Minibinder design against a Mycolicibacterium SCP2 domain-containing protein

Target sequence: MPAFTEPGELRRYVGAVFEHALADDDLGPKLSGLGIVLRMVTTDPDDQLTVDLTNKVVGTEDTTPNTTMHLSSETANGFWQGKVNIQAAMARRKVKVDGKLAPLMGLLPAARQLFPVYVDVLRGEGRTDLIVD

Starting binder sequence: SFKKFNKAINKEFNKVLKVIKKLKKIPDEIVKAVIEEGSEISKELVVLFEQGEIEDDEVEEVAENFSEIFEKILEEIEEAAQ

Predicted complex (target, then binder):
Amino acid sequence: MPAFTEPGELRRYVGAVFEHALADDDLGPKLSGLGIVLRMVTTDPDDQLTVDLTNKVVGTEDTTPNTTMHLSSETANGFWQGKVNIQAAMARRKVKVDGKLAPLMGLLPAARQLFPVYVDVLRGEGRTDLIVD
Amino acid sequence: SFKKFNKAINKEFNKVLKVIKKLKKIPDEIVKAVIEEGSEISKELVVLFEQGEIEDDEVEEVAENFSEIFEKILEEIEEAAQ
């Protein structure tokens, strides 16, 4: 069952998480040092979001990504709450990655610190129905 | 079967360990991280198998994908270290 019901929710929730992280005095430099321009391409519904971590720009679809992740909105919602191990999801073909894996694996420790931020974003947006216990 | 799944995962993880030995220039810290992460992920895949999320006919494919992910990561790290 799709987690997001319309395009725009990916940017609204996950985009907000990256904006928070890139503004953080500790996480921001760690993220910008990875050399990643990440595009997330989601399904159910079709949507995408590009984050240039190096230049700290969220929602920059004109920038060519060097890492592209393909996943459903259900998988994205689960991941950002710590309910999906990304490598296990890749082994099961629930997540596909085009590009370098090693820099993406370096993103994961920072992403784990952001799981509570994602949940807070869902609450602030009135989407408590998406919260997975 | 659980025995088949566990054997497939161990076989594929041993391939990852052989790649580490061939690459020669992998820092000990990275070797330790690969072992720890691989163990954590294999435990999660076992749980998913026990829950029926991984079918018997998917076992070998999932195991192979598991090792390929780590092999690619290790090769990327070696390439960057040149």

The target is an SCP2 domain-containing protein from an unclassified Mycolicibacterium, and the sequence shown may be just one domain of it. The site runs from Asn85 to Arg112. Its helices supply Gln87 and a largely nonpolar surface that includes Ala88, Met90, Ala91, Leu101, Ala102, Met105, Leu108 and Pro109. Arg92, Arg93, Lys100 and Arg112 add positive charge. The binder has 82 residues, so any residue numbered higher belongs to the target. All structures here are computed, and every statement about binding is a prediction from a modelled interface, not a measurement.

The starting binder meets the site with its second and third helices and the loop between them. On helix 2, Glu37 hydrogen bonds to the target's Gln87, while Ile41, Glu44, Leu45 and Leu48 lie along the stretch from Asn85 to Arg92. Glu53 and Ile54 in the loop also engage Arg92. On helix 3, Glu61 and Glu79 form salt bridges with Arg93 and Lys100, Ile69 and Ile73 cover nonpolar surface, and Asn65, Lys72 and Glu76 hydrogen bond to the target's backbone. Each mutant is built on and compared with the reference, meaning the best design so far, which is initially this starting binder.

E29F + I41F makes the modelled interaction much weaker. Both swaps are on helix 2. Position 29 has no steady contact with the target as either residue. Phe41 keeps the contacts of Ile41 with Gln87 and Ala88 and extends to Ala91. Elsewhere, the binder's Glu37 gives up its hydrogen bond to Gln87 and settles against Leu108, Leu45 leaves Arg92, and Ile73 leaves Ala102. The larger ring may be shifting its neighbours, or phenylalanine may be unsuitable at 29, but this mutant cannot separate the two.

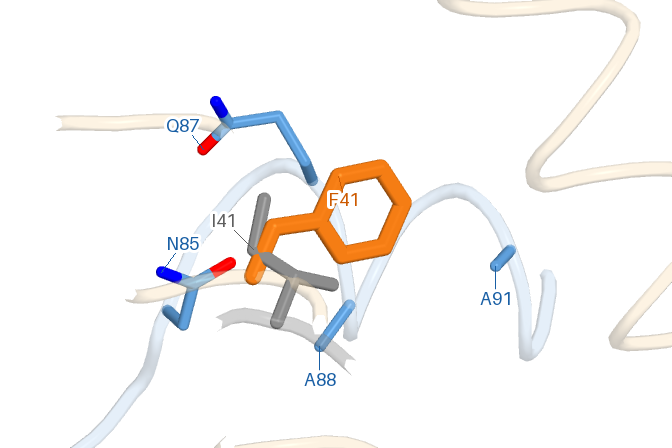
I41F beside the target's Asn85, Gln87, Ala88 and Ala91, with the old side chain in gray, the new one in orange and target residues in blue. Throughout, dashed lines are the polar contacts of just the one model drawn; a bond that most other predictions lack is treated as absent in the text.

I41K + I54V + K72R + E76M gives a large predicted loss. The mutant cannot be placed reliably on the target, so only the old contacts offer clues. Lysine puts a charge where Ile41 lay against Gln87 and Ala88, and valine shortens the loop residue resting on Arg92. On helix 3, arginine alters the lysine that bonded to the backbone of Gly99, and methionine cannot reproduce the hydrogen bonds from Glu76 to the backbone of Leu101 and Ala102. Any of these could contribute.

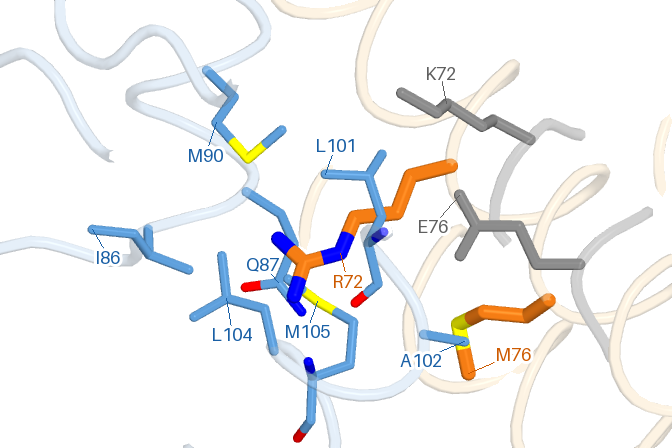
E76M and K72R, laid onto the reference pose, near target residues including Gln87, Met90, Leu101, Ala102 and Met105.

With E37Q + I54E + N65L + K72V, the modelled interaction again weakens sharply, and no dependable bound arrangement emerges. Leu65 and Val72 lack the polar groups with which Asn65 and Lys72 reached the backbone of the target's Ala91 and Gly99. Glu54 replaces a nonpolar contact on Arg92 with an acid, and Gln37 removes the charge from the partner of Gln87. Losing backbone hydrogen bonds is a plausible cause, though no swap is tested alone.

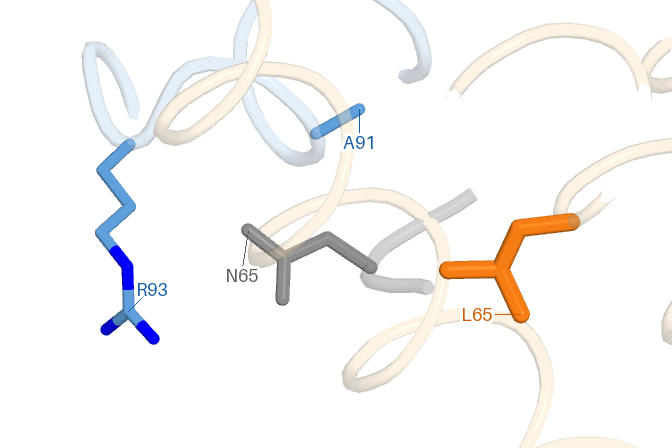
N65L, laid onto the reference pose, with the target's Ala91 and Arg93.

V19E brings a predicted loss. This helix 1 position makes no steady target contact before or after, yet the binder's Glu37 loses its hydrogen bond to Gln87 and Ile41 slips off Ala88. The effect seems indirect: a charge in place of valine may disturb how the binder's own helices fit together.

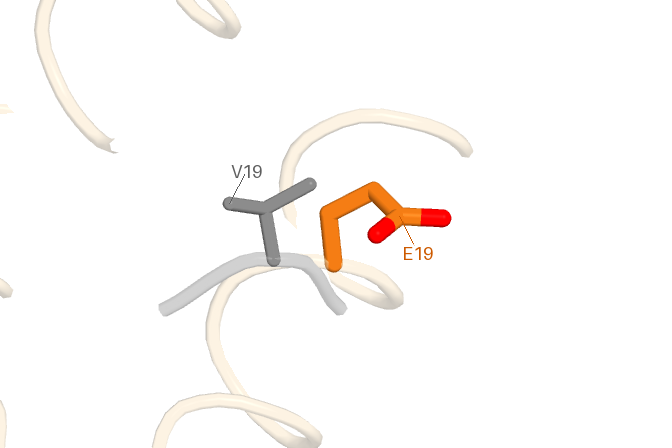
V19E on the binder, with no target residue near enough to be drawn.

E37G + I54F + K72T + I73L is a large predicted loss, and the mutant's position on the target is uncertain. Glycine removes the side chain that bonded to Gln87 and tends to destabilize helices. Threonine is probably too short to reach Gly99 as Lys72 did. The other swaps stay nonpolar but reshape the contacts of Ile54 with Arg92 and of Ile73 with Leu101, Ala102 and Met105. The blame cannot be divided among them.

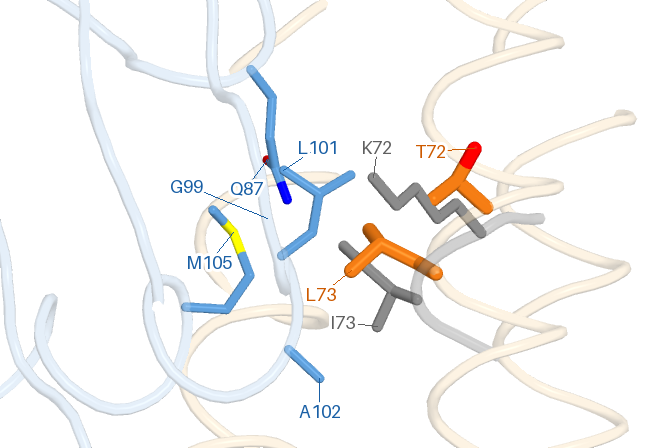
I73L and K72T with the target's Gln87, Gly99, Leu101, Ala102 and Met105.

E37Y weakens the modelled interaction. Tyrosine still hydrogen bonds to the target's Gln87 and also rests against it, while the binder's Leu45 loses touch with Arg92. Keeping that hydrogen bond is evidently not enough. Glutamate's negative charge may suit this basic site better than a bulky neutral ring does.

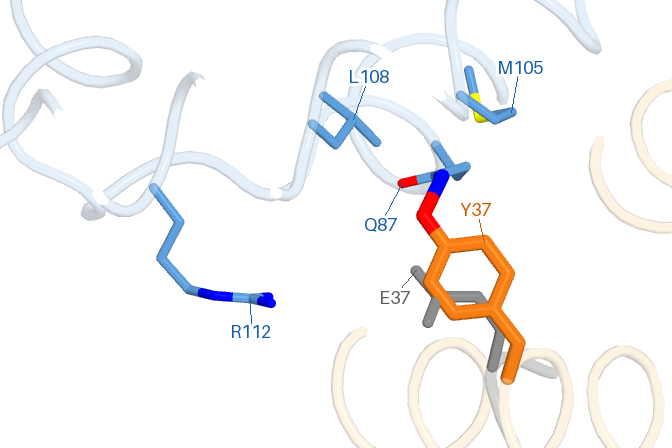
E37Y with the target's Gln87, Met105, Leu108 and Arg112.

I30L + I41F + L48E + F66A makes the modelled interaction stronger and becomes the reference. Glu48 turns a nonpolar contact with the target's Arg92 into a salt bridge, and Phe41 spans Gln87, Ala88 and Ala91. Leu30 now grazes Ala102 and Gly106, while position 66 only brushes Ala91 as either residue. The binder's Ala33 gains contact with Pro109, and Glu37 trades its bond to Gln87 for contact with Met105 and Leu108. Leu45 leaves Arg92 and Ile73 leaves Ala102.

Much of this rearrangement also occurs in E29F + I41F, so it cannot by itself explain the predicted gain. The new salt bridge may help, and the small Ala66 may make room for the ring at 41. Both are inferences, since the swaps arrive together.

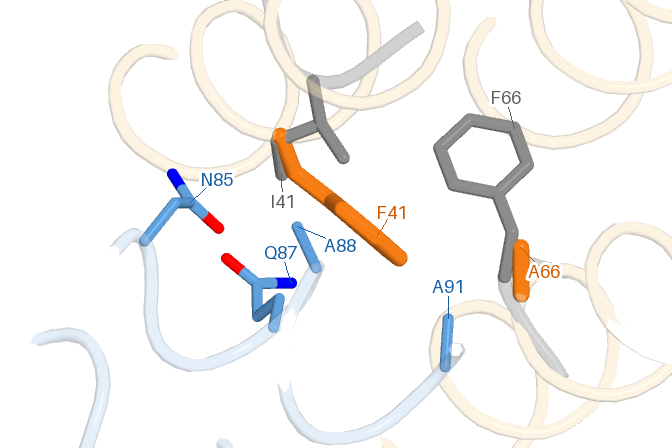
I41F and F66A with the target's Asn85, Gln87, Ala88 and Ala91.

E40R yields a further predicted gain and is carried forward. Glu40, on helix 2, only skimmed the target's Asn85, whereas Arg40 lies against Arg112. That brings like charges together, so simple charge matching does not explain the result. Arginines can stack through their flat guanidinium groups, and the binder's nearby Glu37, which forms a salt bridge with Arg112 in this new reference, may offset the repulsion.

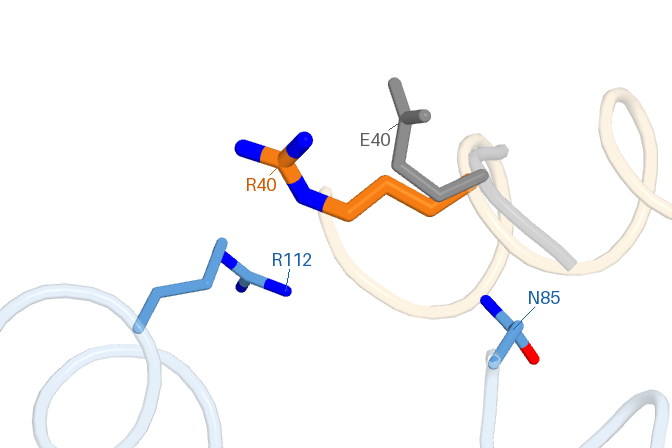
E40R with the target's Asn85 and Arg112.

E55L leaves the modelled interaction about the same, and the swap is not kept. Neither side chain at this loop position makes steady contact with the target, which fits the indifference to losing a charge.

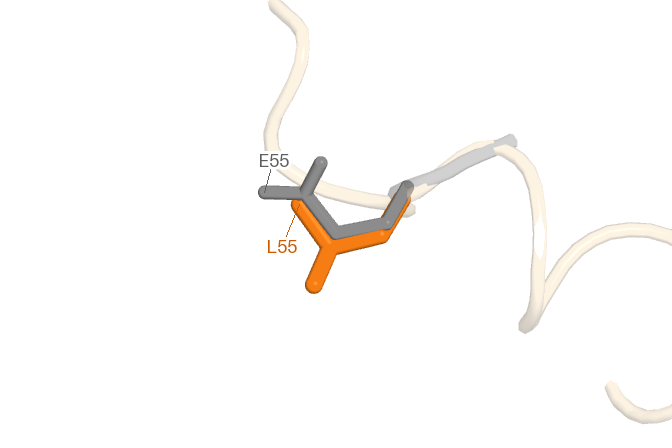
E55L in the binder's loop, with no target residue within drawing range.

E37I produces a large predicted loss. Glu37 lay against the target's Leu108 and paired with Arg112. Isoleucine touches Gln87, Met105 and Leu108 but cannot form the salt bridge. The binder's Arg40 also leaves Arg112, Glu44 leaves Ala88, and Ile69 loses the contact with Gln87 that it has in the reference. New contacts from Val62 to Ala91 and from Glu79 to Lys100 do not compensate. This suggests that the acid at 37 helps hold the two arginines together and is worth more than extra nonpolar contact.

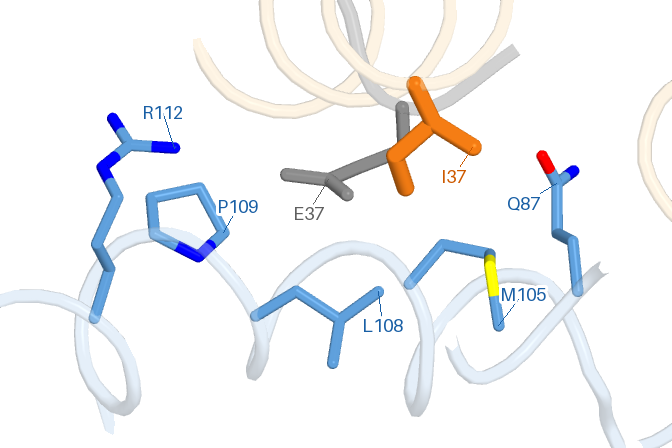
E37I with the target's Gln87, Met105, Leu108, Pro109 and Arg112.

Under E37Q + I54V, the modelled interaction gets far weaker. Gln37 stays on the target's Leu108 but has no charge for Arg112, which pairs with the binder's Glu36 instead. Val54 still rests on Arg92, Leu30 moves onto Ala102, and Ile69 comes away from Gln87. The result fits a need for negative charge at 37 specifically, although the shorter side chain at 54 may share the responsibility.

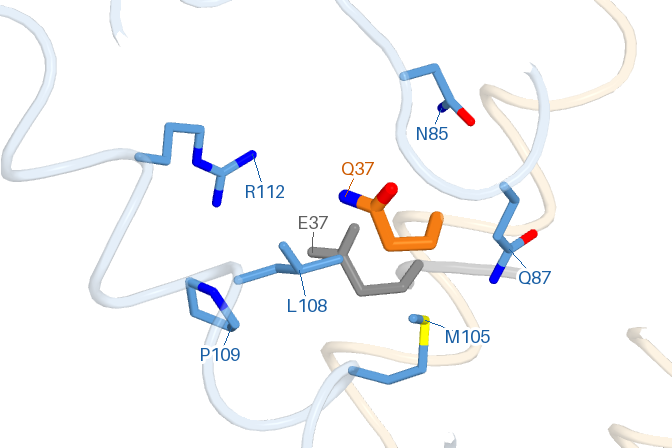
E37Q among the target's Asn85, Gln87, Met105, Leu108, Pro109 and Arg112.

R40D + A66E also gives a large predicted loss. Although its charge complements the target's Arg112, the short Asp40 does not engage it and only grazes Asn85. Glu66 brushes Ala91 much as alanine did, and the binder's Ile69 loses Gln87. Giving up the arginine contact probably costs something, and a charge at 66 may fit poorly between the binder's helices.

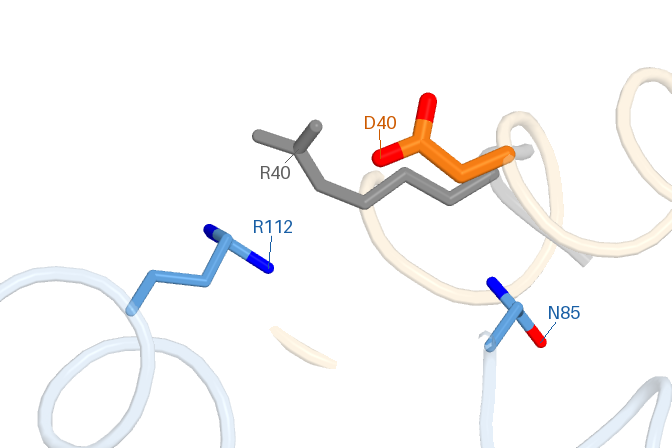
R40D with the target's Asn85 and Arg112.

V34W + V62F leaves the modelled interaction much weaker. Both valines were at the margin of contact. Trp34 on helix 2 now presses on the target's Met105, and Phe62 on helix 3 on Ala88, Ala91 and Arg92. Meanwhile the binder's Phe41 loses Ala91, Glu44 loses Ala88 and Ile54 loses Arg92. Phe62 touches those same target residues, which suggests that added bulk displaces existing contacts, though Trp34 could also contribute.

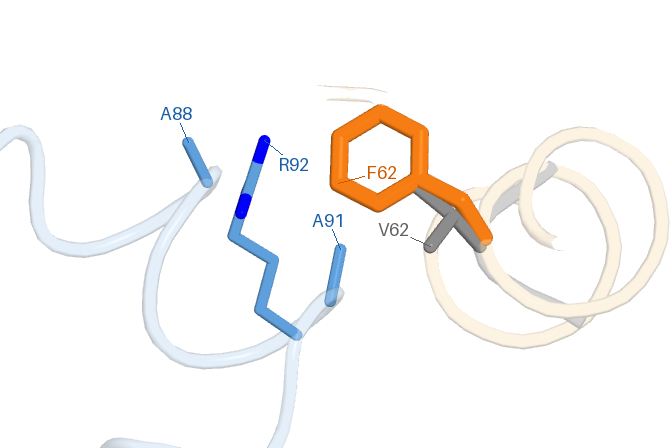
V62F with the target's Ala88, Ala91 and Arg92.

F41I, a return to the starting residue, is a large predicted loss. Isoleucine keeps the target's Gln87 and Ala88 but falls short of Ala91, and the binder's Ile69 loses Gln87. Closer contact of Leu45 and Glu48 with Arg92 does not make up for it. This single swap shows that the predictions favor Phe41 in the present reference, probably because the ring fills the space over the small alanines. The earlier predicted loss with E29F + I41F may therefore reflect Phe29 or the absence of supporting swaps.

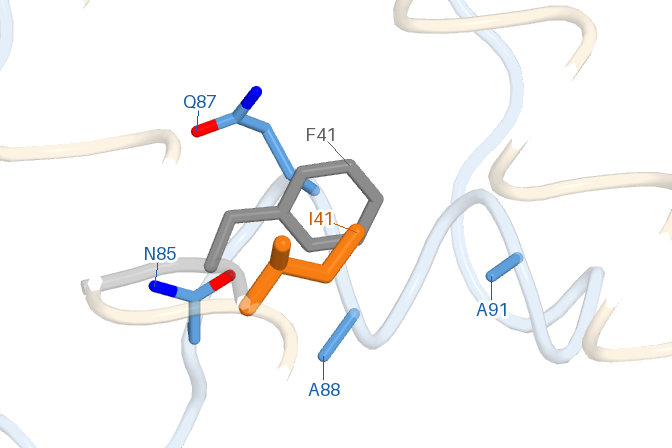
F41I with the target's Asn85, Gln87, Ala88 and Ala91.

F49K makes no appreciable difference to the modelled interaction, so the reference stands. Position 49 follows the interface residue Glu48 on helix 2, but neither the ring nor the lysine engages the target steadily.

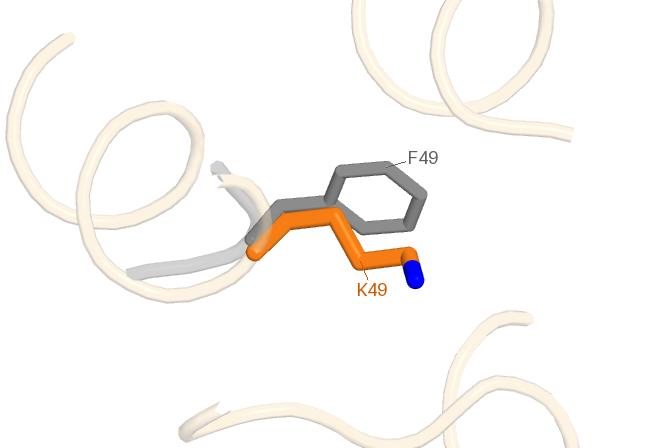
F49K on helix 2, with no target residue close enough to show.

N6K + I77L strengthens the modelled interaction, and both swaps enter the reference. Ile77 on helix 3 scarcely reached the target's Ala102, whereas leucine, which branches farther from the backbone, rests against it. Position 6 on helix 1 has no steady target contact either way. The better fit at Ala102 is the more direct explanation, but Lys6 could help by stabilizing its helix.

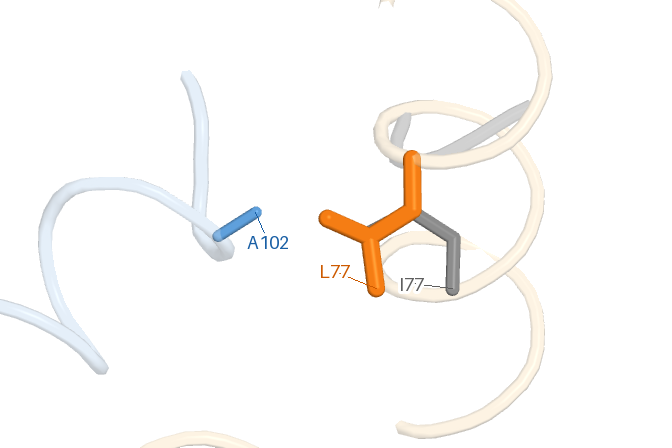
I77L with the target's Ala102.

E61W + E76M results in a large predicted loss. Trp61 lies against the target's Arg92 and Arg93 but forfeits the salt bridge that Glu61 made with Arg93. Met76 touches Ala102 and Met105, giving up the contact with Lys100 and the hydrogen bonds to the backbone of Leu101 and Ala102. The binder's Lys72 also loses its bond to Gly99, Ile73 leaves Leu101 and Phe41 leaves Ala91, while Val62 gains Ala91. Nonpolar contact appears to be a poor substitute for these polar anchors on helix 3, though their separate costs are unknown.

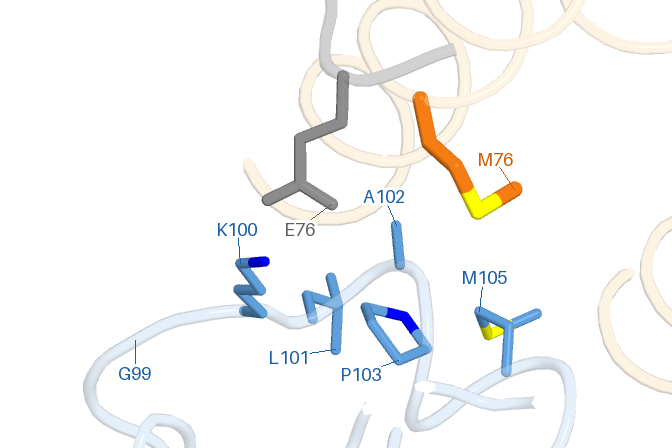
E76M with the target's Gly99, Lys100, Leu101, Ala102, Pro103 and Met105.

The best design overall is the reference carrying N6K + I30L + E40R + I41F + L48E + F66A + I77L. Its modelled interaction is far stronger than that of the starting binder, and its interface is predicted with confidence.

Final binder sequence: SFKKFKKAINKEFNKVLKVIKKLKKIPDELVKAVIEEGSRFSKELVVEFEQGEIEDDEVEEVAENASEIFEKILEELEEAAQ

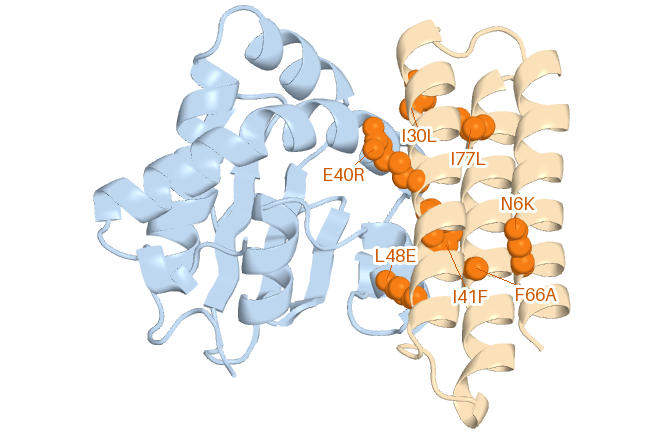
The whole final complex, with the target in pale blue, the binder in pale orange and side chains that differ from the start as orange spheres.

Against this target, the predictions favor a fitted nonpolar centre surrounded by polar anchors. Single swaps give the firmest evidence, all of it on the binder's helix 2: phenylalanine at 41 over Gln87, Ala88 and Ala91, glutamate at 37 paired with Arg112, and arginine at 40 lying against that same arginine. With less direct support, they favor acids at 48, 53 and 61 for Arg92 and Arg93, and Asn65, Lys72 and Glu76 for hydrogen bonds to the target's backbone. Aliphatic side chains complete the surface, with Ala33 on Pro109, Leu45 on Ala88, Ile54 on Arg92, and Ile69, Ile73 and Leu77 across the patch from Met90 to Met105.

The predictions disfavor neutral residues at 37 and glutamate at 19, even though position 19 lies away from the interface. Mutants that add large rings at 34 and 62, combine acids at 40 and 66, or replace the polar anchors of helix 3 with nonpolar residues also show predicted losses. Positions 49 and 55 tolerate the swaps tried. An added contact is most promising when it leaves the existing salt bridges, backbone hydrogen bonds and close fit intact.